# Fitting a minibinder to an acidic patch on MutT

A glutamate sits on a loop of MutT, within reach of two more glutamates on a helix. Together they make an acidic patch, with leucines, valines and a phenylalanine on the surrounding strands and loops. This was the site for an 88-residue minibinder against the protein, which is annotated as DNA mismatch repair protein MutT from the Terrabacteria group. The sequence used may be a single domain of it.

Target sequence: MGYVEEIRHFIGKRPLLLPGAIVLVFDATQRILLQQRLDGSWGLPGGVMEPGESCEETARREVFEEAGLTLGALELVGVLSGEDQHVFCLNGDEVYSVTVAYATREFTGELVVDFTESLAMRFFAPDELPRTEMTRNARHVVDKYSEDATRM

Starting binder: GPSELELAVALLLVDGMYEGRRKARRKGYQISDEQVSEAIYRIVREKIAELGPEALRFADEAYERYKDYSDEELERAVRELERELGLQ

Predicted complex (target, then binder):
Amino acid sequence: MGYVEEIRHFIGKRPLLLPGAIVLVFDATQRILLQQRLDGSWGLPGGVMEPGESCEETARREVFEEAGLTLGALELVGVLSGEDQHVFCLNGDEVYSVTVAYATREFTGELVVDFTESLAMRFFAPDELPRTEMTRNARHVVDKYSEDATRM
Amino acid sequence: GPSELELAVALLLVDGMYEGRRKARRKGYQISDEQVSEAIYRIVREKIAELGPEALRFADEAYERYKDYSDEELERAVRELERELGLQ
């Protein structure tokens, strides 16, 4: 039984604050790694924090689990929180996510797709991003990173 | 009894459905158990297609048998299939 399942057992349907991390992973040609979820949408790789992990440890673990990649240096892009992170799950559970977003241009390993979680993992050129099928968080993080880079 | 190929295809499907449902709920994805199972079934067919039409038939039969199992029933089925294949 995972941590979230265990906590839900004690709190029932009450809102859960759910911390996690996502990562913009750039390859050598500046393409961005996206994960196609089983519902067909494209998101940034990442996941939910486990007890005792730092946000960076969460990011590294989740990307390795999802994509087989070992990340190098992580740059903080921002934190997603608040009402826009409010989710009603299909089973009636209520969540407010707190998501730390990182970026990195450094990784080793070869893509290994976990089909129990992903239809695909793919690097996209920035002008070829599947924006209409991307999650809101993925679009937001990509846009924020581009804005911050332009202002420097 | 069922062949080694039939057992292996069933195990791939059942384990995939079990793990896929668990991971989707853990991460809060807006996808039902039925949608997960259907996606896993499609993926399994793609992965085994080069093994020929008998493997595809085994996947179809396993999907119809297991698609409505609960998570507990799927987990038990994984253990039974692993035992029959000598993996435990």

The binder met the target with its first two helices and the loop between them. A script chose the mutations, and each candidate was compared with the incumbent, the best design up to that point. All structures and changes in binding were predicted by computation, and none was checked by measurement.

## 1. Leucine in place of Gly28

Putting leucine in place of the binder's loop residue Gly28 gave a predicted gain in affinity. Glycine has no side chain and had only grazed the target's Cys89. Leucine reached Leu18 and Val95, nonpolar residues on the target's strands.

Elsewhere, the binder's Lys27 and Gln30 lost their hydrogen bonds to the target backbone at Gly46 and Phe88, respectively. Covering hydrophobic surface probably outweighed that cost. This candidate became the incumbent, and Leu28 was carried forward.

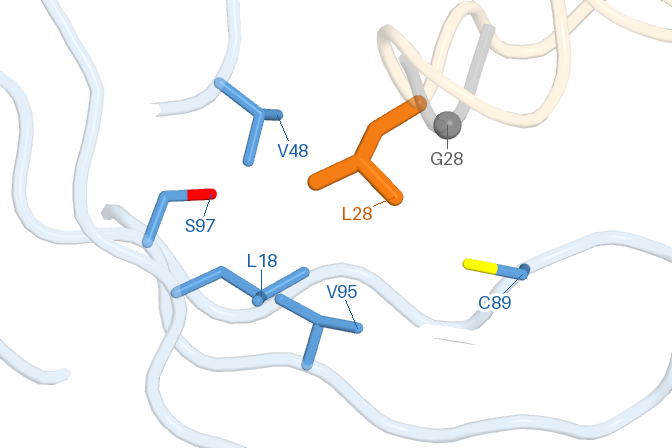
Leucine in place of Gly28 near the target's Leu18, Cys89 and Val95, with the old side chain gray, the new one orange and target residues blue. These views use one predicted model apiece and draw its polar contacts as dashes; the description keeps to bonds found in a majority of the models.

## 2. Tryptophan in place of Leu28

Tryptophan in place of the new Leu28 was expected to reduce affinity sharply. The ring kept the contacts with the target's Leu18 and Val95 and also reached Val4, Cys89 and Asp93. Touching more of the target was not enough. A bulky, rigid ring may fit poorly where leucine sits comfortably, and it brought nonpolar surface up against a charged aspartate. Leu28 stayed.

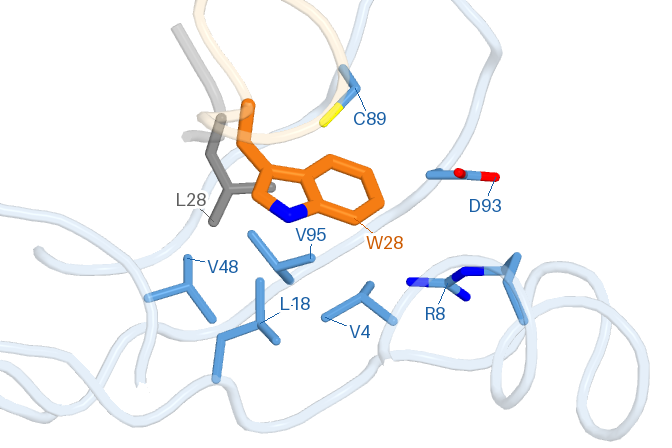
Tryptophan in place of Leu28, with the target's Val4, Leu18, Cys89, Asp93 and Val95.

## 3. Histidine in place of Ile40

In the binder's second helix, histidine in place of Ile40 left predicted affinity about the same. Isoleucine had rested against the target's Leu38 and Thr116. Histidine stayed against Thr116 and hydrogen-bonded to its backbone, but let go of Leu38, while the binder's Ile43 lost touch with the target's Phe115. The new polar bond seems to have roughly paid for the lost packing, and the incumbent stood.

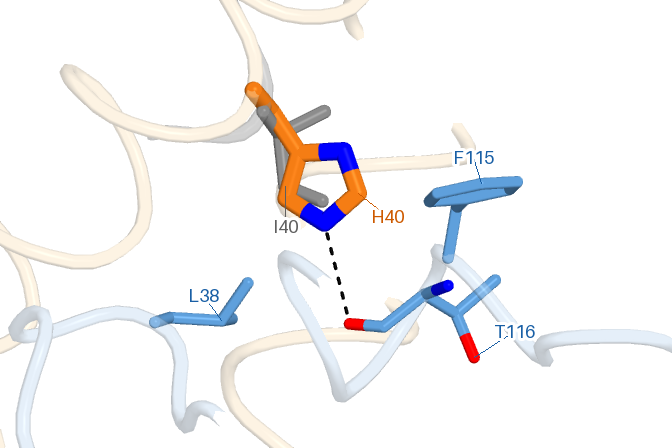
Histidine in place of Ile40, beside the target's Leu38, Phe115 and Thr116.

## 4. Leucine in place of Glu19

No real change in affinity was predicted for leucine in place of Glu19, in the first helix. Both side chains lay against the target's Thr116, which suggests that this contact did not depend on charge. The binder's Lys27 also settled against the target's Glu117, and its Tyr29 formed a hydrogen bond to the same residue, to no net benefit. Glu19 was kept.

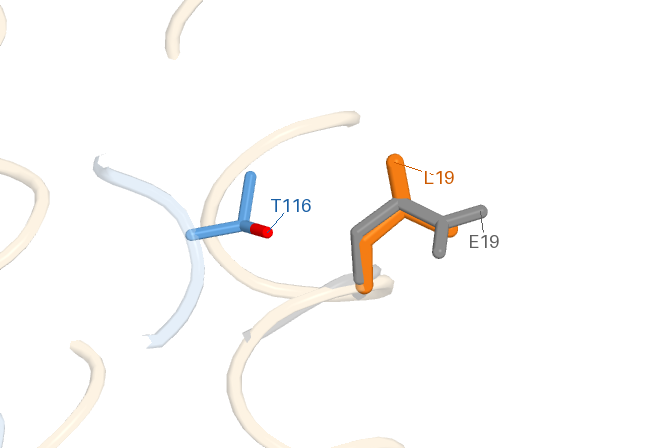
Leucine in place of Glu19, next to the target's Thr116.

## 5. Glutamate in place of Lys23

A large predicted loss came with glutamate in place of Lys23, one turn further along that helix. The lysine had formed a salt bridge with the target's Asp114, donated a hydrogen bond to Thr116 and leaned on Glu117. Glutamate lost the salt bridge and the hydrogen bond, and it held a negative charge close to Glu117. Turning attraction into repulsion beside this acidic loop probably explains the size of the loss. The mutation was dropped.

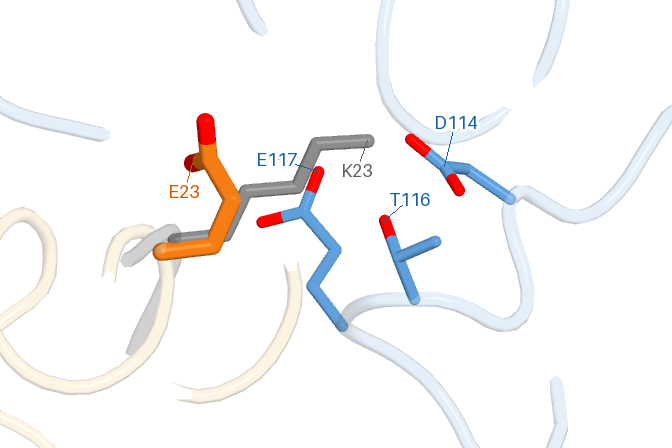
Glutamate in place of Lys23, facing the target's Asp114, Thr116 and Glu117.

## 6. Tyrosine in place of Arg26

With tyrosine in place of the binder's Arg26, expected affinity held steady. In the starting design, this first-helix arginine had paired with the target's Glu50 and Glu62, but in the incumbent only its unfavorable closeness to Arg61 remained. Tyrosine removed that like-charge pairing and lay against the target's Val4 and Val48. The binder's Lys27 and Tyr29 again made their extra contacts with the target's Glu117.

All of this looks helpful, so the contacts do not explain the flat result. Arg26 remained.

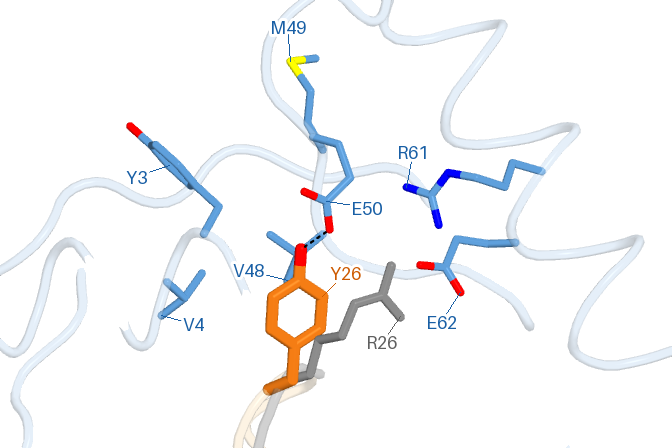
Tyrosine in place of Arg26, with the target's Val4, Val48, Glu50, Arg61 and Glu62.

## 7. Glutamate in place of Lys27

Glutamate in place of Lys27, near the end of the first helix, was expected to reduce affinity greatly. Lysine had sat in the acidic patch, forming salt bridges with the target's Glu62, Glu66 and Glu117. Glutamate lay against Gly47 and Val48 and hydrogen-bonded to the Val48 backbone, but its charge was close to that of Glu62.

The binder's Lys23 took over the vacated glutamates, giving up its own bonds to the target's Asp114 and Thr116. The binder's Tyr29 also lost a hydrogen bond to the target's Gln35. One lysine apparently could not do the work of two, and the incumbent was unchanged.

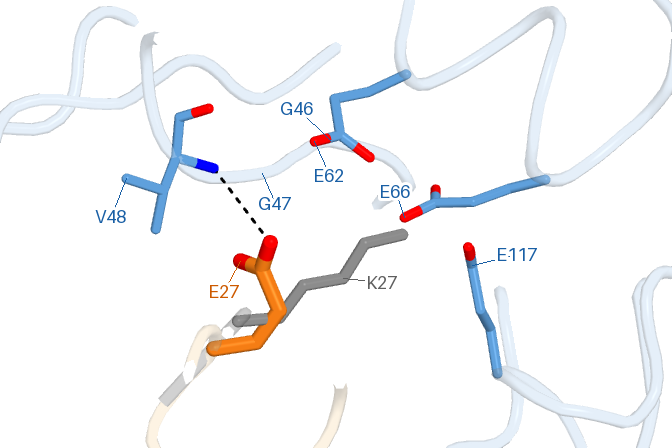
Glutamate in place of Lys27, among the target's Gly47, Val48, Glu62, Glu66 and Glu117.

## 8. Leucine in place of Ile31

Back in the binder's loop, leucine in place of Ile31 made little difference to predicted affinity. Isoleucine had touched the target's Leu38 and Asp39, whereas leucine touched only Asp39. Meanwhile the binder's Lys27 and Tyr29 added their contacts with the target's Glu117, and its Gln30 hydrogen-bonded to the target backbone at Leu90. These adjustments may have offset the lost packing. Ile31 was retained.

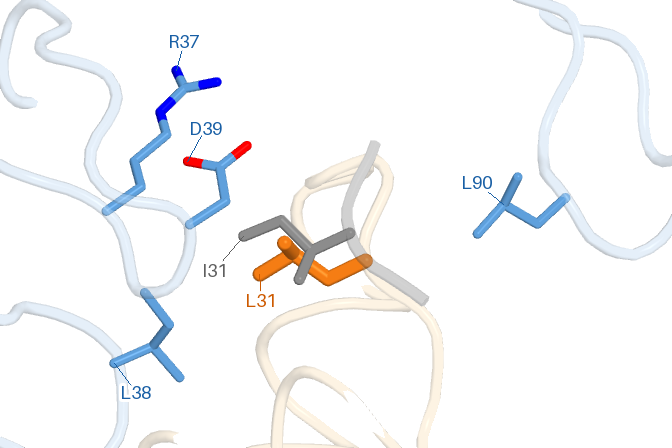
Leucine in place of Ile31, near the target's Leu38, Asp39 and Leu90.

## 9. Histidine in place of Ile31

Histidine in place of the same Ile31 brought a predicted loss. Like leucine, it kept the target's Asp39 and lost Leu38, and the binder's Tyr29 gained a hydrogen bond to the target's Glu117. Since leucine was tolerated, losing Leu38 cannot be the whole explanation. The position may prefer an aliphatic side chain to a polar ring, or the missing adjustments at the binder's Lys27 and Gln30 may have mattered. The candidate was set aside.

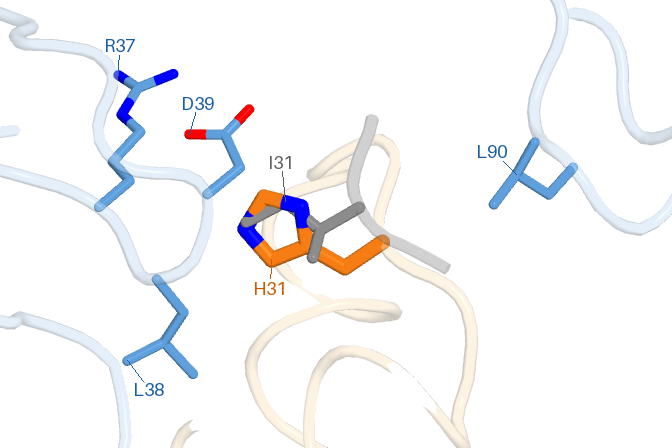
Histidine in place of Ile31, alongside the target's Arg37, Leu38 and Asp39.

## 10. Isoleucine in place of Lys27

For isoleucine in place of the binder's Lys27, the predicted loss was large. The complex could not be modelled with confidence, so there were no reliable new contacts to read. Isoleucine cannot replace the lysine's salt bridges to the target's Glu62, Glu66 and Glu117, and a branched, greasy side chain is plausibly a poor neighbor for those carboxylates. Lys27 stayed.

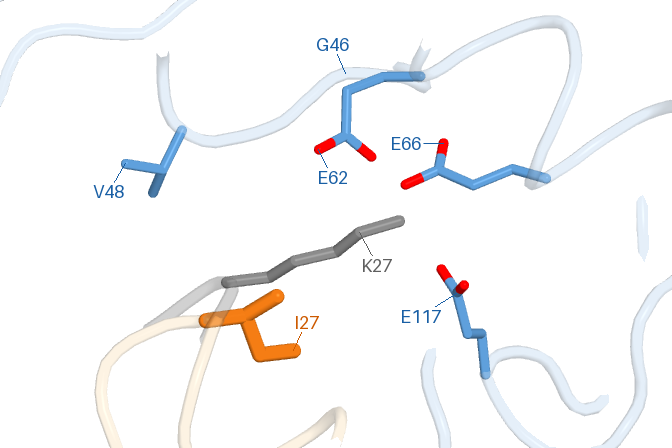
Isoleucine in place of Lys27, with the target's Glu62, Glu66 and Glu117.

## 11. Threonine in place of Tyr29

Threonine in place of Tyr29, in the binder's loop, was expected to reduce affinity. Tyrosine had lain along the target's Arg37 and hydrogen-bonded to the target's Gln35. Threonine touched Arg37 and Asp39 but lost the hydrogen bond, presumably because its hydroxyl cannot reach as far.

The binder's Lys27 drew against the target's Gly46 and Gly47, bonding to the Gly46 backbone, while its Ile40 came away from the target's Leu38. The incumbent kept its place.

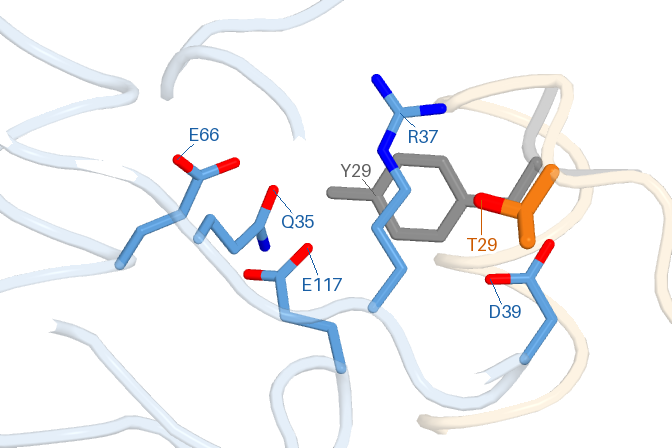
Threonine in place of Tyr29, near the target's Gln35, Arg37 and Asp39.

## 12. Serine in place of Tyr29

Serine in place of Tyr29 also produced a predicted loss. This smaller side chain made no lasting contact with the target, and the binder's Val36 slipped off the target's Leu38. The binder's Lys27 and Gln30 recovered their hydrogen bonds to the target backbone at Gly46 and Phe88, without rescuing the candidate.

Threonine and serine both offer a hydroxyl, so tyrosine's advantage probably lies in its ring, which supplies both reach and a broad surface. Tyr29 was kept.

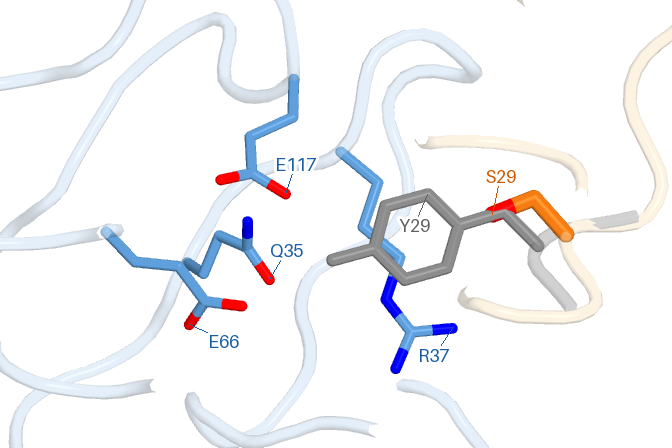
Serine in place of Tyr29, with the target's Gln35, Arg37 and Glu117.

## 13. Leucine in place of Gln30

Predicted affinity fell with leucine in place of the binder's loop residue Gln30. Glutamine had rested on the target's Val87. Leucine only brushed Asp39 and the stretch from Val87 to Leu90, although the binder's Lys27 and Tyr29 picked up their contacts with the target's Glu117.

In other models glutamine hydrogen-bonded to the backbone along this stretch, which a leucine side chain cannot do. A flexible polar residue may therefore suit this spot better, despite its nonpolar neighbors. Gln30 remained.

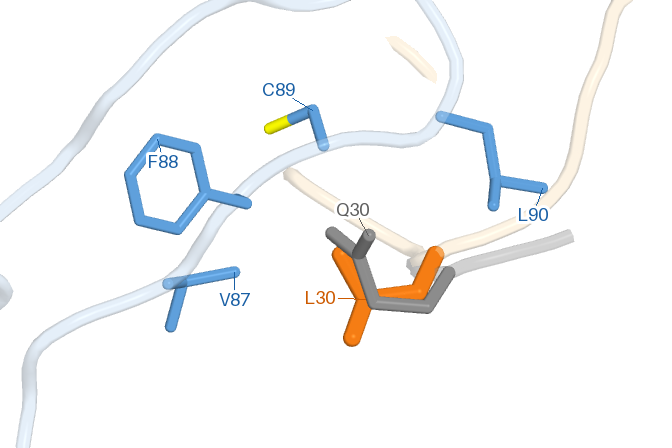
Leucine in place of Gln30, beside the target's Val87, Phe88, Cys89 and Leu90.

## 14. Valine in place of Gln35

Valine in place of the binder's own Gln35, in the second helix, was expected to enhance affinity. Glutamine had made only glancing contact with the target's Asp39, while valine sat firmly against it. Valine offers nothing to an aspartate's charge, so the benefit was probably one of shape, with a compact side chain fitting more snugly than a long, mobile one. The candidate became the incumbent, carrying Leu28 and Val35.

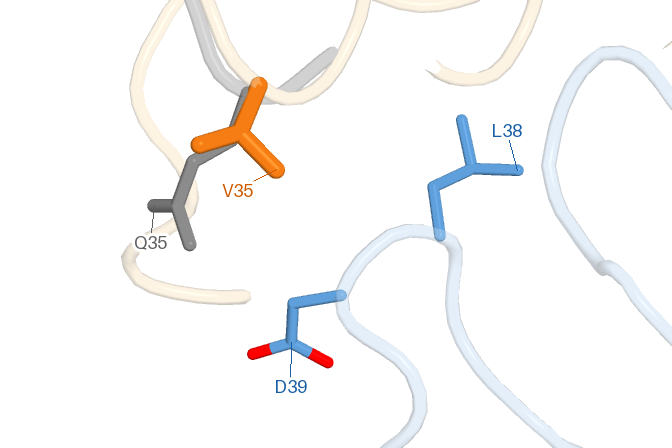
Valine in place of the binder's Gln35, next to the target's Leu38 and Asp39.

## 15. Lysine in place of Asp15

In the first helix, lysine in place of Asp15 yielded a predicted gain. Neither side chain made a persistent contact with the target, so contacts do not explain this result. A more positive binder might be drawn to the acidic site from a distance, or the mutation might have steadied the binder itself. Lys15 joined Leu28 and Val35 in the new incumbent.

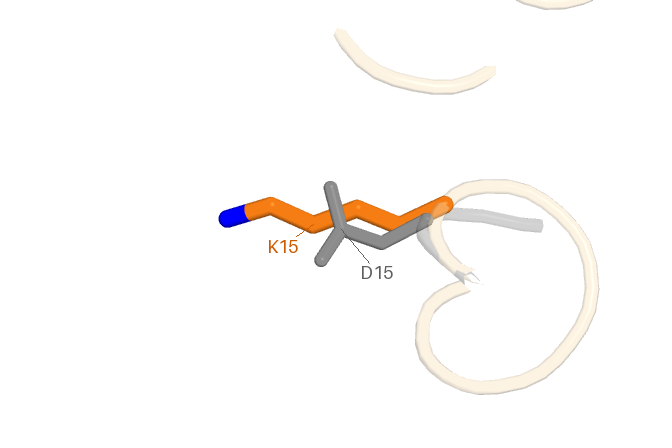
Lysine in place of Asp15, with no target residue close enough to be drawn.

## 16. Lysine in place of Arg22

Lysine in place of Arg22, also in the first helix, left expected affinity essentially unchanged. Arginine had only skimmed the target's Glu5, and lysine formed a salt bridge with it. An ion pair at the edge of an interface often earns little, because water competes for both partners, and that may have applied here. Arg22 stayed.

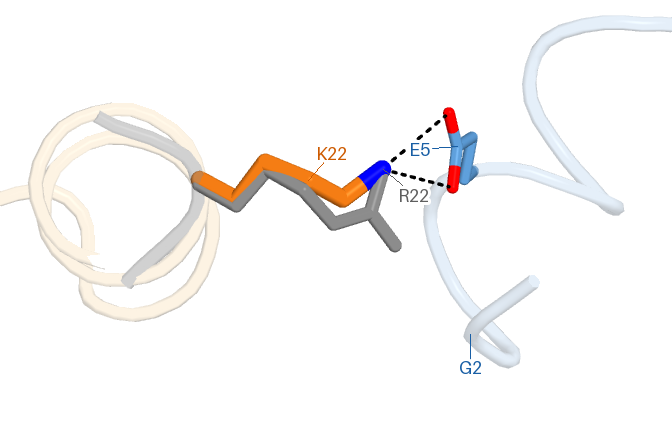
Lysine in place of Arg22, near the target's Gly2 and Glu5.

## 17. Alanine in place of Lys27

Alanine in place of the binder's Lys27 was expected to reduce affinity. The salt bridges to the target's Glu62, Glu66 and Glu117 disappeared, and alanine found no stable contact of its own. The binder's Tyr29 came to lie against the target's Glu117, but the mutation was not kept.

The predicted loss was milder than with glutamate or isoleucine, though measured against a later incumbent. That pattern suggests that removing the positive charge is costly in itself, and that an opposite charge or nonpolar bulk adds to the cost.

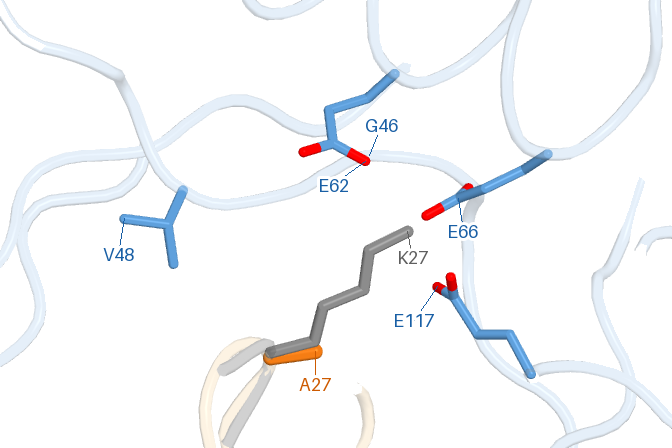
Alanine in place of Lys27, facing the target's Glu62, Glu66 and Glu117.

## The resulting design

The best design was candidate 15, with leucine in place of Gly28, valine in place of Gln35 and lysine in place of Asp15. It showed a large predicted gain over the starting binder, and its interface was modelled with confidence.

Final binder: GPSELELAVALLLVKGMYEGRRKARRKLYQISDEVVSEAIYRIVREKIAELGPEALRFADEAYERYKDYSDEELERAVRELERELGLQ

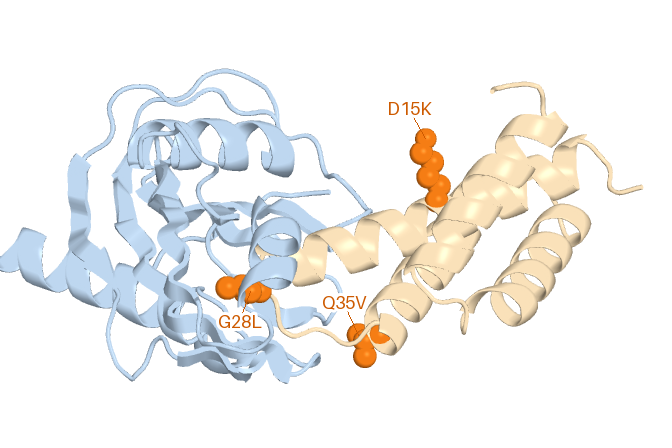
The whole final complex, with the target pale blue, the binder pale orange and the side chains that differ from the start shown as orange spheres.

## What this target wants from a binder

Above all, the predictions favor positive charge at two positions in the binder's first helix. Lys27 pairs with the target's Glu62, Glu66 and Glu117, while Lys23 engages Asp114 and Thr116. Lysine is also favored at binder position 15, for reasons the contacts leave open.

In the binder's loop, they favor a medium hydrophobic side chain at 28, against the target's Leu18 and Val95. They also favor tyrosine at 29, reaching the target's Gln35, Arg37 and Glu117, glutamine at 30 beside the target backbone, and isoleucine or leucine at 31.

In the second helix, a compact valine at 35 suits the target's Asp39. The binder's Val36, Ala39 and Ile40 cover the target's Leu38, and its Ile43 and Lys47 lie against Phe115, though of these only Ile40 was varied. Binder positions 19, 22, 26 and 40 each tolerated the one alternative tried.

The predictions argue against acidic residues at binder positions 23 and 27, and against uncharged replacements at 27. They also disfavor tryptophan at 28, small side chains at 29, leucine at 30 and histidine at 31.